# Side-chain replacements in a minibinder for a streptococcal DUF6287 protein

The target is a DUF6287 domain-containing protein from Streptococcus.

Target sequence: MAGTWQNAASGETLTFDDAGLATAGLTVDFLDIDQNGILLLDVQTGSKTNVTLYIVPANTSFSSDYLNGQSDNSELSKDRIISSADISSGDIANKAYYHVSE

Starting minibinder: GIEFIEIKFPNYYYEGGKLIPEEIELRLLKEDVVIFELYNTKKGLVLVEFLLKDEKGNRYAENYRVPKEEKEKFEKLKEFIKQ

The predicted pose of the binder on its target:
């Protein structure tokens, strides 16, 4: 997961290094992998807002339970990152981050 | 049984590199809880993952970091919700 990930719609990026989320100077704590192979990261923000990042492997759909019964309409052939802050709409096509560099 | 749940617990958030407790009081309708999962973290805290419904039926995440001493309380609550 190291490297830079970009939301193509917004241009926003997330960059990870050996210490964590380099973009914001934050560390992340590795959580367990869920039953569908999705990795959860706990982001150590500097605010009261708790953020979880969901690392969804290629060829794995993000659960329709998260998406109000809608299918995951992101690029399923790619590894992608979805923030817990972004899932309320159920439409994640424009919310996912895709790997763009190491 | 009761259609809603009430729970009070310390949530921990990071401020200036330190974990700071904040007392949280949640009152949730049982039917509004879509996902309720617990994950151990490496720092002796438990991540509580809630995916909840609002009054319009939209789903949103509400995640908390709690001391591991609270884990049993949340596991009992999870079992109650499954009933």
């Amino acid at each position: 997961m190291a490297g830079t990930w970009q939301n193509a719609a917004s241009g926003e990026t997330l960059t990870f290094d050996d210490a964590g989320l380099a973009t914001a100077g934050l560390t992340v704590d590795f959580l367990d992998i869920d039953q569908n192979g999705i990795l959860l990261l706990d982001v150590q923000t500097g605010s009261k807002t708790n953020v979880t990042l969901y690392i969804v492997p290629a060829n794995t759909s993000f659960s329709s339970d998260y998406l109000n019964g809608q299918s995951d309409n992101s690029e399923l052939s790619k590894d992608r990152i979805i923030s817990s802050a972004d899932i309320s709409s159920g439409d994640i096509a424009n919310k996912a981050y895709y790997h763009v560099s190491e | 049984g009761i259609e809603f749940i009430e729970i009070k617990f310390p949530n921990y958030y990071y401020e200036g590199g330190k974990l700071i407790p904040e007392e949280i009081e949640l009152r949730l309708l049982k039917e509004d809880v879509v996902i309720f999962e617990l994950y151990n973290t490496k720092k002796g805290l438990v991540l509580v993952e809630f995916l909840l419904k609002d009054e319009k039926g939209n789903r949103y995440a509400e995640n908390y970091r709690v001391p591991k001493e609270e884990k049993e309380k949340f596991e009992k609550l999870k079992e109650f919700i499954k009933q």

Every structure and binding outcome here comes from prediction, and none from measurement.

## The binder's sheet and the target's loops

What does Y13W/F36V/R59P/N63V do to the starting binder?

Predicted affinity rises, and this mutant becomes the parent, the design on which further replacements are made. On binder strand 5, R59 hydrogen-bonds to target N68 and the D65 backbone, whereas P59 rests against target L67, N68 and I87. V63 keeps a backbone hydrogen bond to target N50 and trades a hydrogen bond to T52 for packing. W13 lies along target S47 as well as K48, and position 36 has no lasting contact. Added nonpolar contact may outweigh the lost hydrogen bonds, though this mutant cannot show which replacement matters.

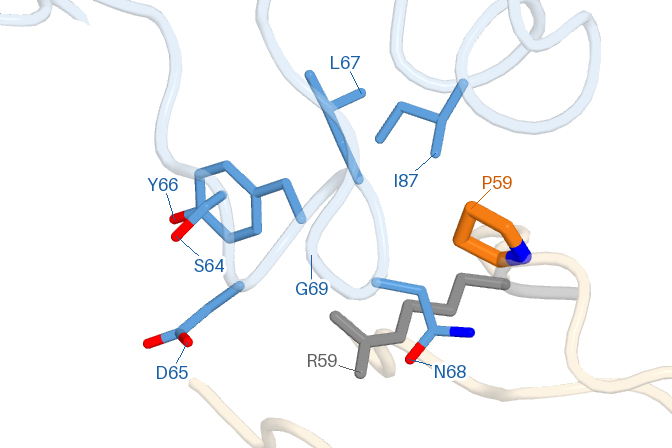
R59P beside target D65, L67, N68 and I87, with the old side chain gray, the new one orange and the target's residues blue. Dashes in these pictures mark polar contacts in a single prediction; some don't hold up in repeat predictions, and the text doesn't count them.

How does the new parent respond to L47V/A61I/E72K?

Its predicted affinity rises, and all three replacements are kept. On strand 5, A61 reaches only target S84, while I61 also meets Y54, Y66 and I87. The shorter V47, on strand 4, stays against target L31 and D42 but leaves T52, and position 72 in the helix makes no persistent contact. Filling a largely hydrophobic patch with isoleucine is a plausible cause, although A61I is never tested alone.

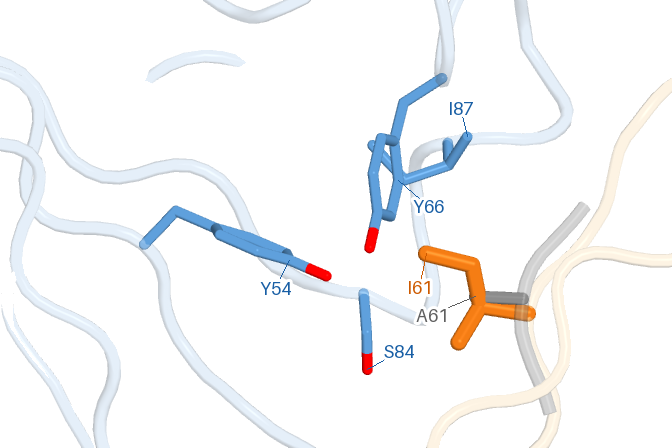
A61I among target Y54, Y66, S84 and I87.

What follows from Y14F, on strand 1?

Predicted affinity falls sharply, so the parent stands. Binder Y14 leans on target Q44, but the phenylalanine mutant cannot be placed on the target with confidence. Only a hydroxyl has been removed, which suggests that this site favors a polar tip on the ring. The parent's contacts show no specific partner for that hydroxyl, however, and leave the size of the loss unexplained.

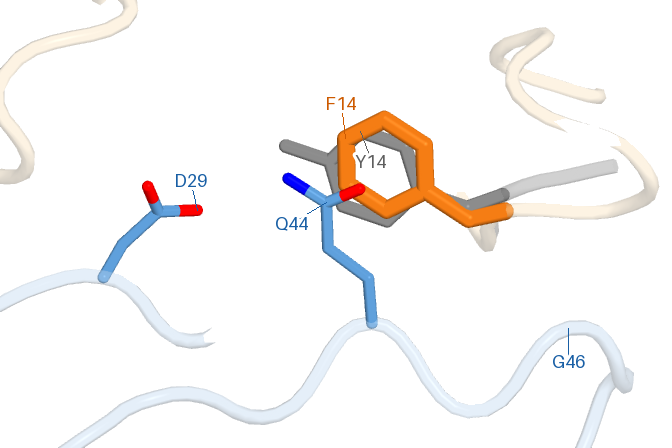
Y14F laid onto the parent's pose, with target D29, Q44 and G46.

What is the effect of E49F, on strand 4?

The result is a large fall in predicted affinity, and the replacement is dropped. Binder E49 hydrogen-bonds to target T52, Y54 and Y66, while the mutant has no reliable bound arrangement. Tyrosines can look like natural partners for another ring, but here they appear to offer their hydroxyls. Phenylalanine cannot satisfy those groups and may also be too bulky.

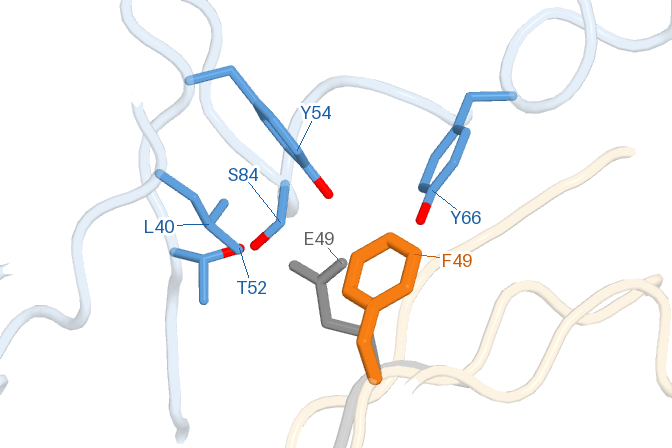
E49F laid onto the parent's pose, with target L40, T52, Y54 and Y66.

## The binder's helix and the rim of the interface

Does E75L, in the binder's helix, make a difference?

Predicted affinity rises, and L75 is carried forward. Neither glutamate nor leucine here holds a contact with the target, and the one gain elsewhere is binder I35 settling against target D65. Leucine might steady the binder's own fold, but the contacts do not establish a cause.

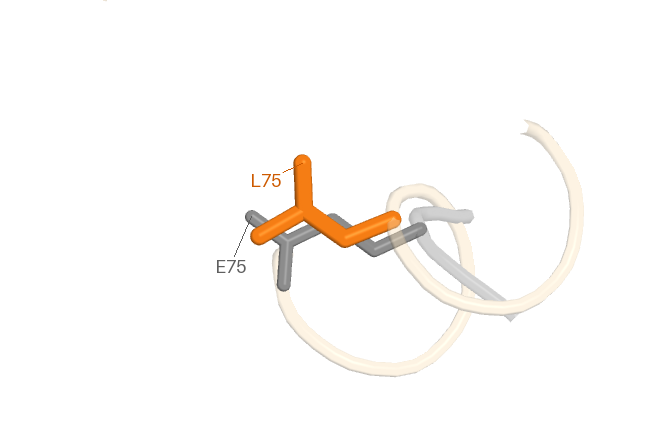
E75L, with no target residue near enough to draw.

How does the binder fare with D32N/K53R/K68L?

Its predicted affinity falls, and none of these is retained. Binder positions 32, in a loop, and 68, in the helix, have no regular target partner before or after. On strand 4, R53 only grazes target N68, as K53 does. The contacts offer no explanation for the decline.

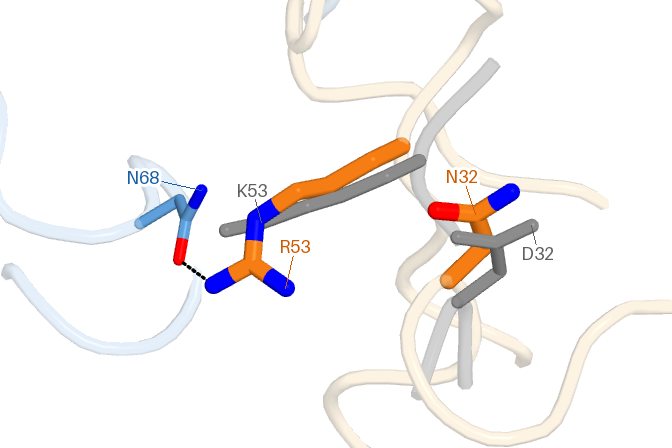
Binder replacements K53R and D32N, with target N68.

What happens with I35K, on strand 3?

Predicted affinity is about level, and the parent keeps I35. The isoleucine lies against target D65 and Y66; lysine preserves the Y66 contact and forms a salt bridge with D65. Elsewhere, binder K43 gains a salt bridge to target D29, while binder E49 loses its hydrogen bond to target Y66. These shifts may cancel, and exposed charge pairs often yield little because water already satisfies both partners.

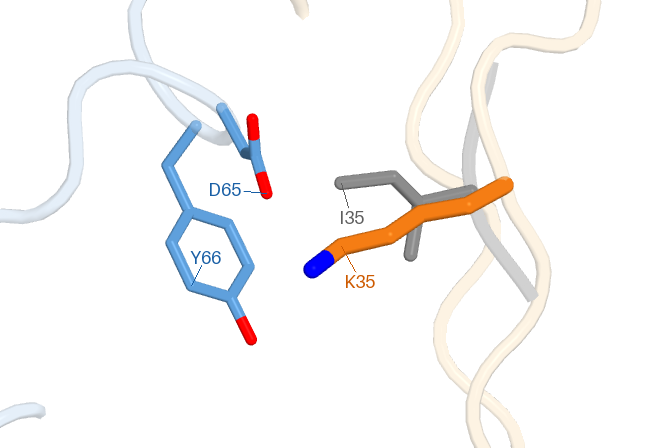
I35K next to target D65 and Y66.

## The target's strands and the region around T52

Where does Y39D/L51M/V63I leave the design?

Predicted affinity falls steeply, and the mutant is set aside. On strand 3, Y39 covers target L31, D32 and L40. Aspartate retains only the L31 packing and puts a negative charge near target D32. M51 touches target Y66 just as L51 does, and I63 adds target S84 to valine's contacts. Lost aromatic packing and charge repulsion at position 39 are a likely explanation, but the other replacements could contribute.

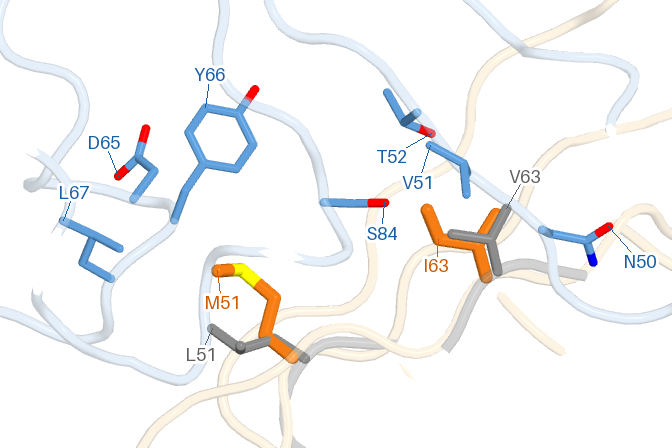
V63I and L51M, with target N50, T52, Y66 and S84.

What comes of Y12E/Y39W/Y60F/V63I?

There is a large fall in predicted affinity, leaving the parent in place. In that parent, the Y12 and V63 backbones hydrogen-bond to target N50, Y39 covers the patch around target L31, and Y60 brushes target I87. The mutant yields no trustworthy complex, so the loss cannot be traced to a contact. It shares V63I with the previous mutant, which casts suspicion on that replacement without isolating it.

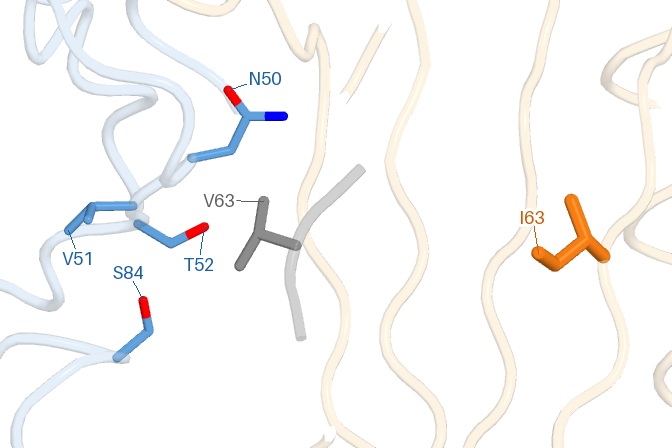
V63I laid onto the parent's pose, with target N50, V51, T52 and S84.

How does G57T/N58H/V63Q, all on strand 5, compare with the parent?

Predicted affinity falls far below the parent's, and the set is discarded. Where valine packs against target N50 and T52, Q63 adds hydrogen bonds to T52, S84 and the V51 backbone. H58 reaches target Q70, S88 and G90, whereas N58 only skims S89, and T57 loses glycine's faint contact with target N68. Meanwhile, binder N11 loses its hydrogen bond to target N50, and binder I35 and I61 part from target Y66 and I87, respectively. The new contacts may come at the cost of a better overall fit.

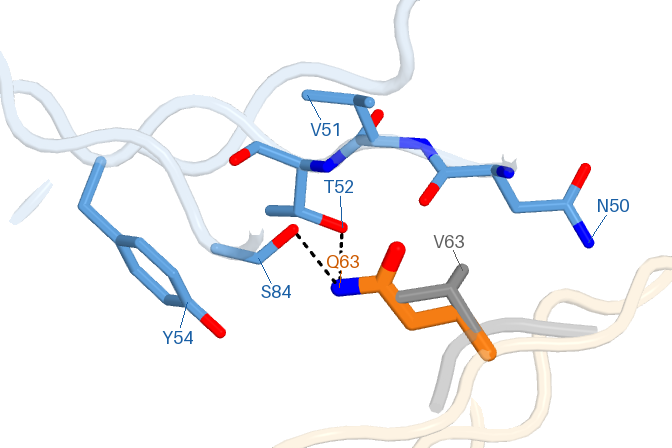
V63Q with target N50, V51, T52, Y54 and S84.

What does I35K/E49N/N58K bring?

Predicted affinity rises, making this mutant the parent. The shorter, neutral N49 keeps glutamate's hydrogen bonds to target T52 and Y54 but not to Y66. K35 exchanges isoleucine's packing for a hydrogen bond to the target's D65 backbone, and K58 has no stable partner. Nearby, binder V34 picks up target N68, while binder P59 leaves it and gains target Q70 and I87. Since I35K alone changes little, the benefit probably involves the other replacements or the combination. All three make the binder's charge more positive, which may suit this acidic target.

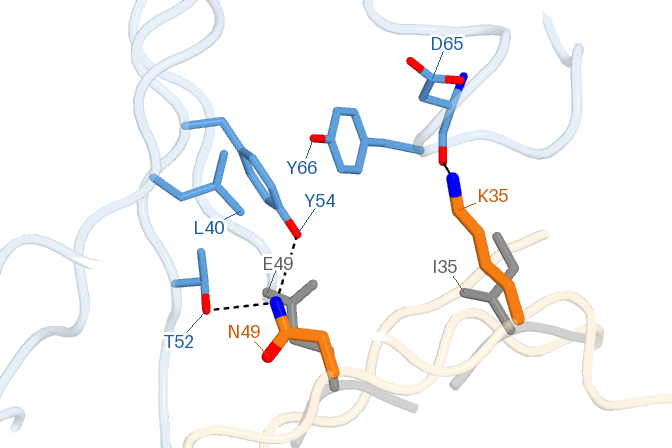
E49N and I35K, with target T52, Y54, D65 and Y66.

## Target D42 and the loops at K48 and N68

Which way, if any, does W13K/K35A/R65E move the prediction?

Predicted affinity falls a long way, and the parent is retained. On strand 5, binder R65 forms a salt bridge with target D42 and hydrogen-bonds to target N50 and the V43 backbone. Glutamate gives up that network and sets like charges side by side. K13 hardly reaches the target loop that W13 lies along, and A35 loses the bond to target D65. The charge reversal at binder position 65 is the leading suspect, though all three replacements remove contacts.

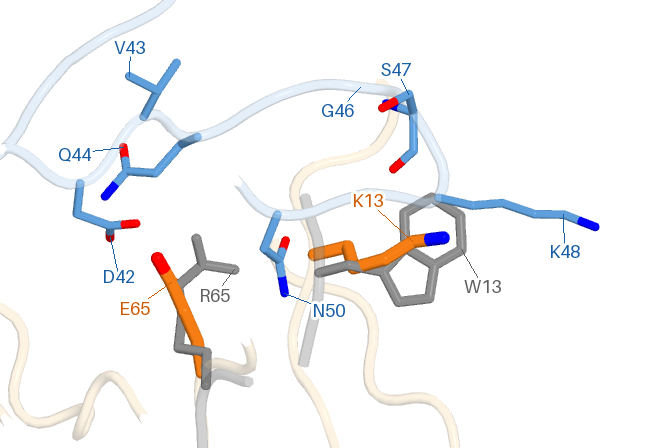
R65E and W13K, with target D42, V43, S47, K48 and N50.

What is the consequence of E22A, on strand 2?

Predicted affinity hardly moves, and E22 stays. This glutamate forms a salt bridge with target K48 in the starting design, but only brushes it in the parent. Alanine has no steady contact, so it apparently removes an interaction that is already marginal.

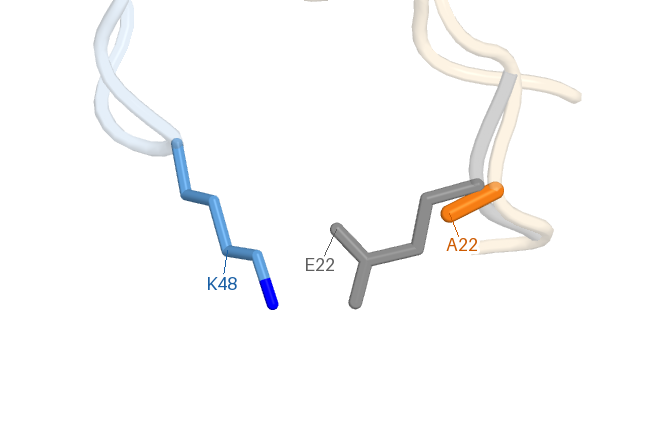
E22A near target K48.

What happens when P59R restores the starting residue on strand 5?

Predicted affinity falls, so proline remains. Arginine recovers its hydrogen bonds to target N68 and the D65 backbone, but forfeits proline's packing against target L67, Q70 and I87. Binder Y12 and K35 also lose their hydrogen bonds to target N50 and the D65 backbone, respectively. This single replacement isolates a preference for proline over arginine, probably because a compact nonpolar ring fits this patch better.

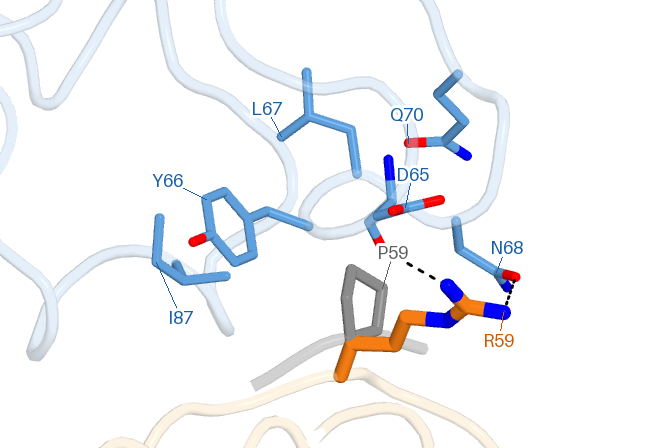
P59R with target D65, L67, N68, Q70 and I87.

How does the parent take K35L/K53E/R65H?

Its predicted affinity falls heavily, and the replacements are not adopted. No dependable complex emerges for comparison. Leucine cannot supply K35's side-chain bond to target D65, and histidine, short and mostly neutral, is unlikely to reproduce R65's network around target D42. Binder K53 has only a glancing contact with target N68 to lose. The result fits a need for R65, but both mutants that replace it also replace K35.

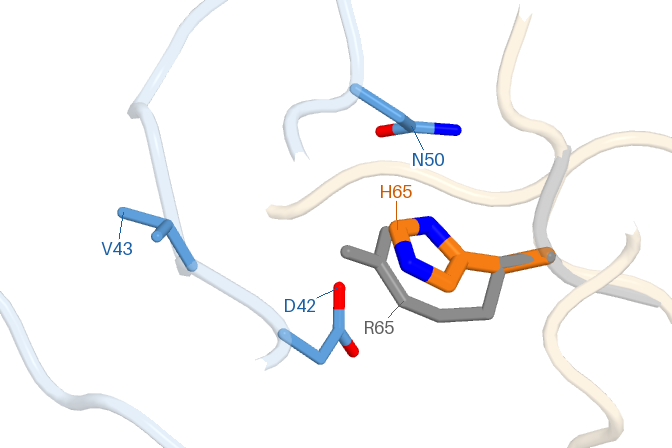
R65H laid onto the parent's pose, with target D42, V43 and N50.

What does V47T do on strand 4?

Predicted affinity holds roughly steady, and the parent keeps valine. V47 touches target L31 and D42, while the similarly shaped threonine touches only L31. Leucine, valine and threonine all reach target L31 from here, and the packing against D42 seems to add little.

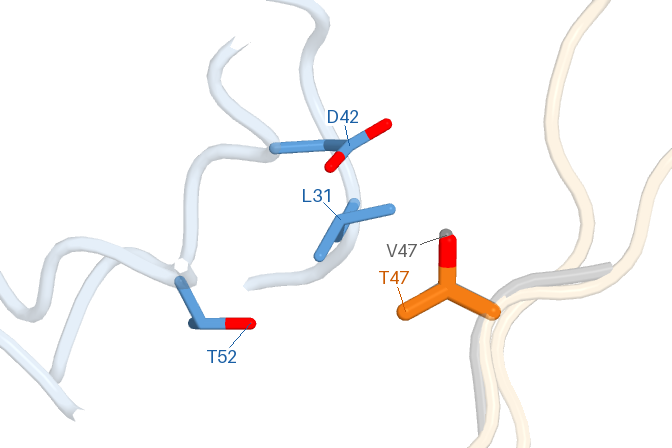
V47T with target L31, D42 and T52.

What happens when W13Y restores the starting residue on strand 1?

Predicted affinity is essentially unchanged, and W13 stays. Either ring lies along target S47 and K48. Binder Y14 loses a backbone hydrogen bond to target G46, while binder K58 gains a bond to the target's S88 backbone. Both aromatics appear adequate, which suggests that Y13W contributes little to the first mutant's gain.

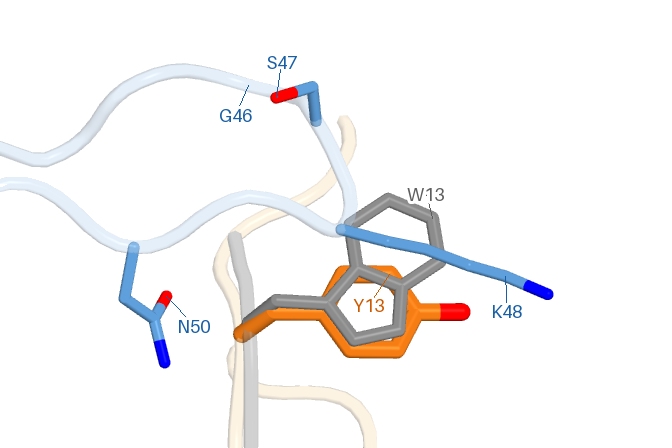
W13Y with target G46, S47, K48 and N50.

## What the target's surface asks of a binder

The best design overall is the parent established by I35K/E49N/N58K, which also carries Y13W/F36V/R59P/N63V, L47V/A61I/E72K and E75L. Its predicted affinity is far above that of the starting binder, and its interface is modelled with confidence.

Final minibinder: GIEFIEIKFPNYWYEGGKLIPEEIELRLLKEDVVKVELYNTKKGLVVVNFLLKDEKGKPYIEVYRVPKEEKKKFLKLKEFIKQ

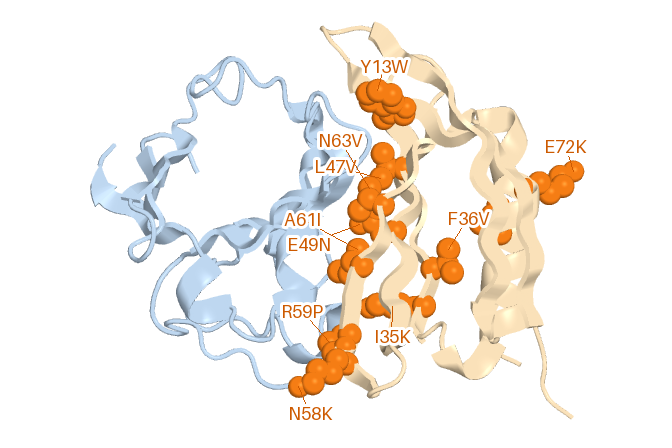
The whole final complex, with the target pale blue, the binder pale orange and side chains that differ from the start as orange spheres.

The predictions favor a nonpolar row along binder strand 5: proline at 59 against target L67 and I87, isoleucine at 61 against target Y54, S84 and I87, and valine at 63 beside target N50. Only the proline is supported by a single replacement. They also favor aromatic side chains at binder positions 13, 14 and 39, with tryptophan or tyrosine at 13, tyrosine at 14 and, less certainly, tyrosine at 39 over target L31 and L40.

The favored polar groups are a hydrogen-bonding side chain such as asparagine at binder position 49, facing target T52 and Y54, and arginine at 65, facing target D42. Binder positions 22, 35 and 47 tolerate the single replacements tried, and leucine is preferred to glutamate at 75 for reasons the interface does not reveal.

The predictions disfavor phenylalanine at binder positions 14 and 49, and arginine at 59. On the evidence of combined replacements, they also argue against acidic side chains facing target D32 or D42, and against enlarging binder V63 to isoleucine or glutamine, even when that adds local contacts.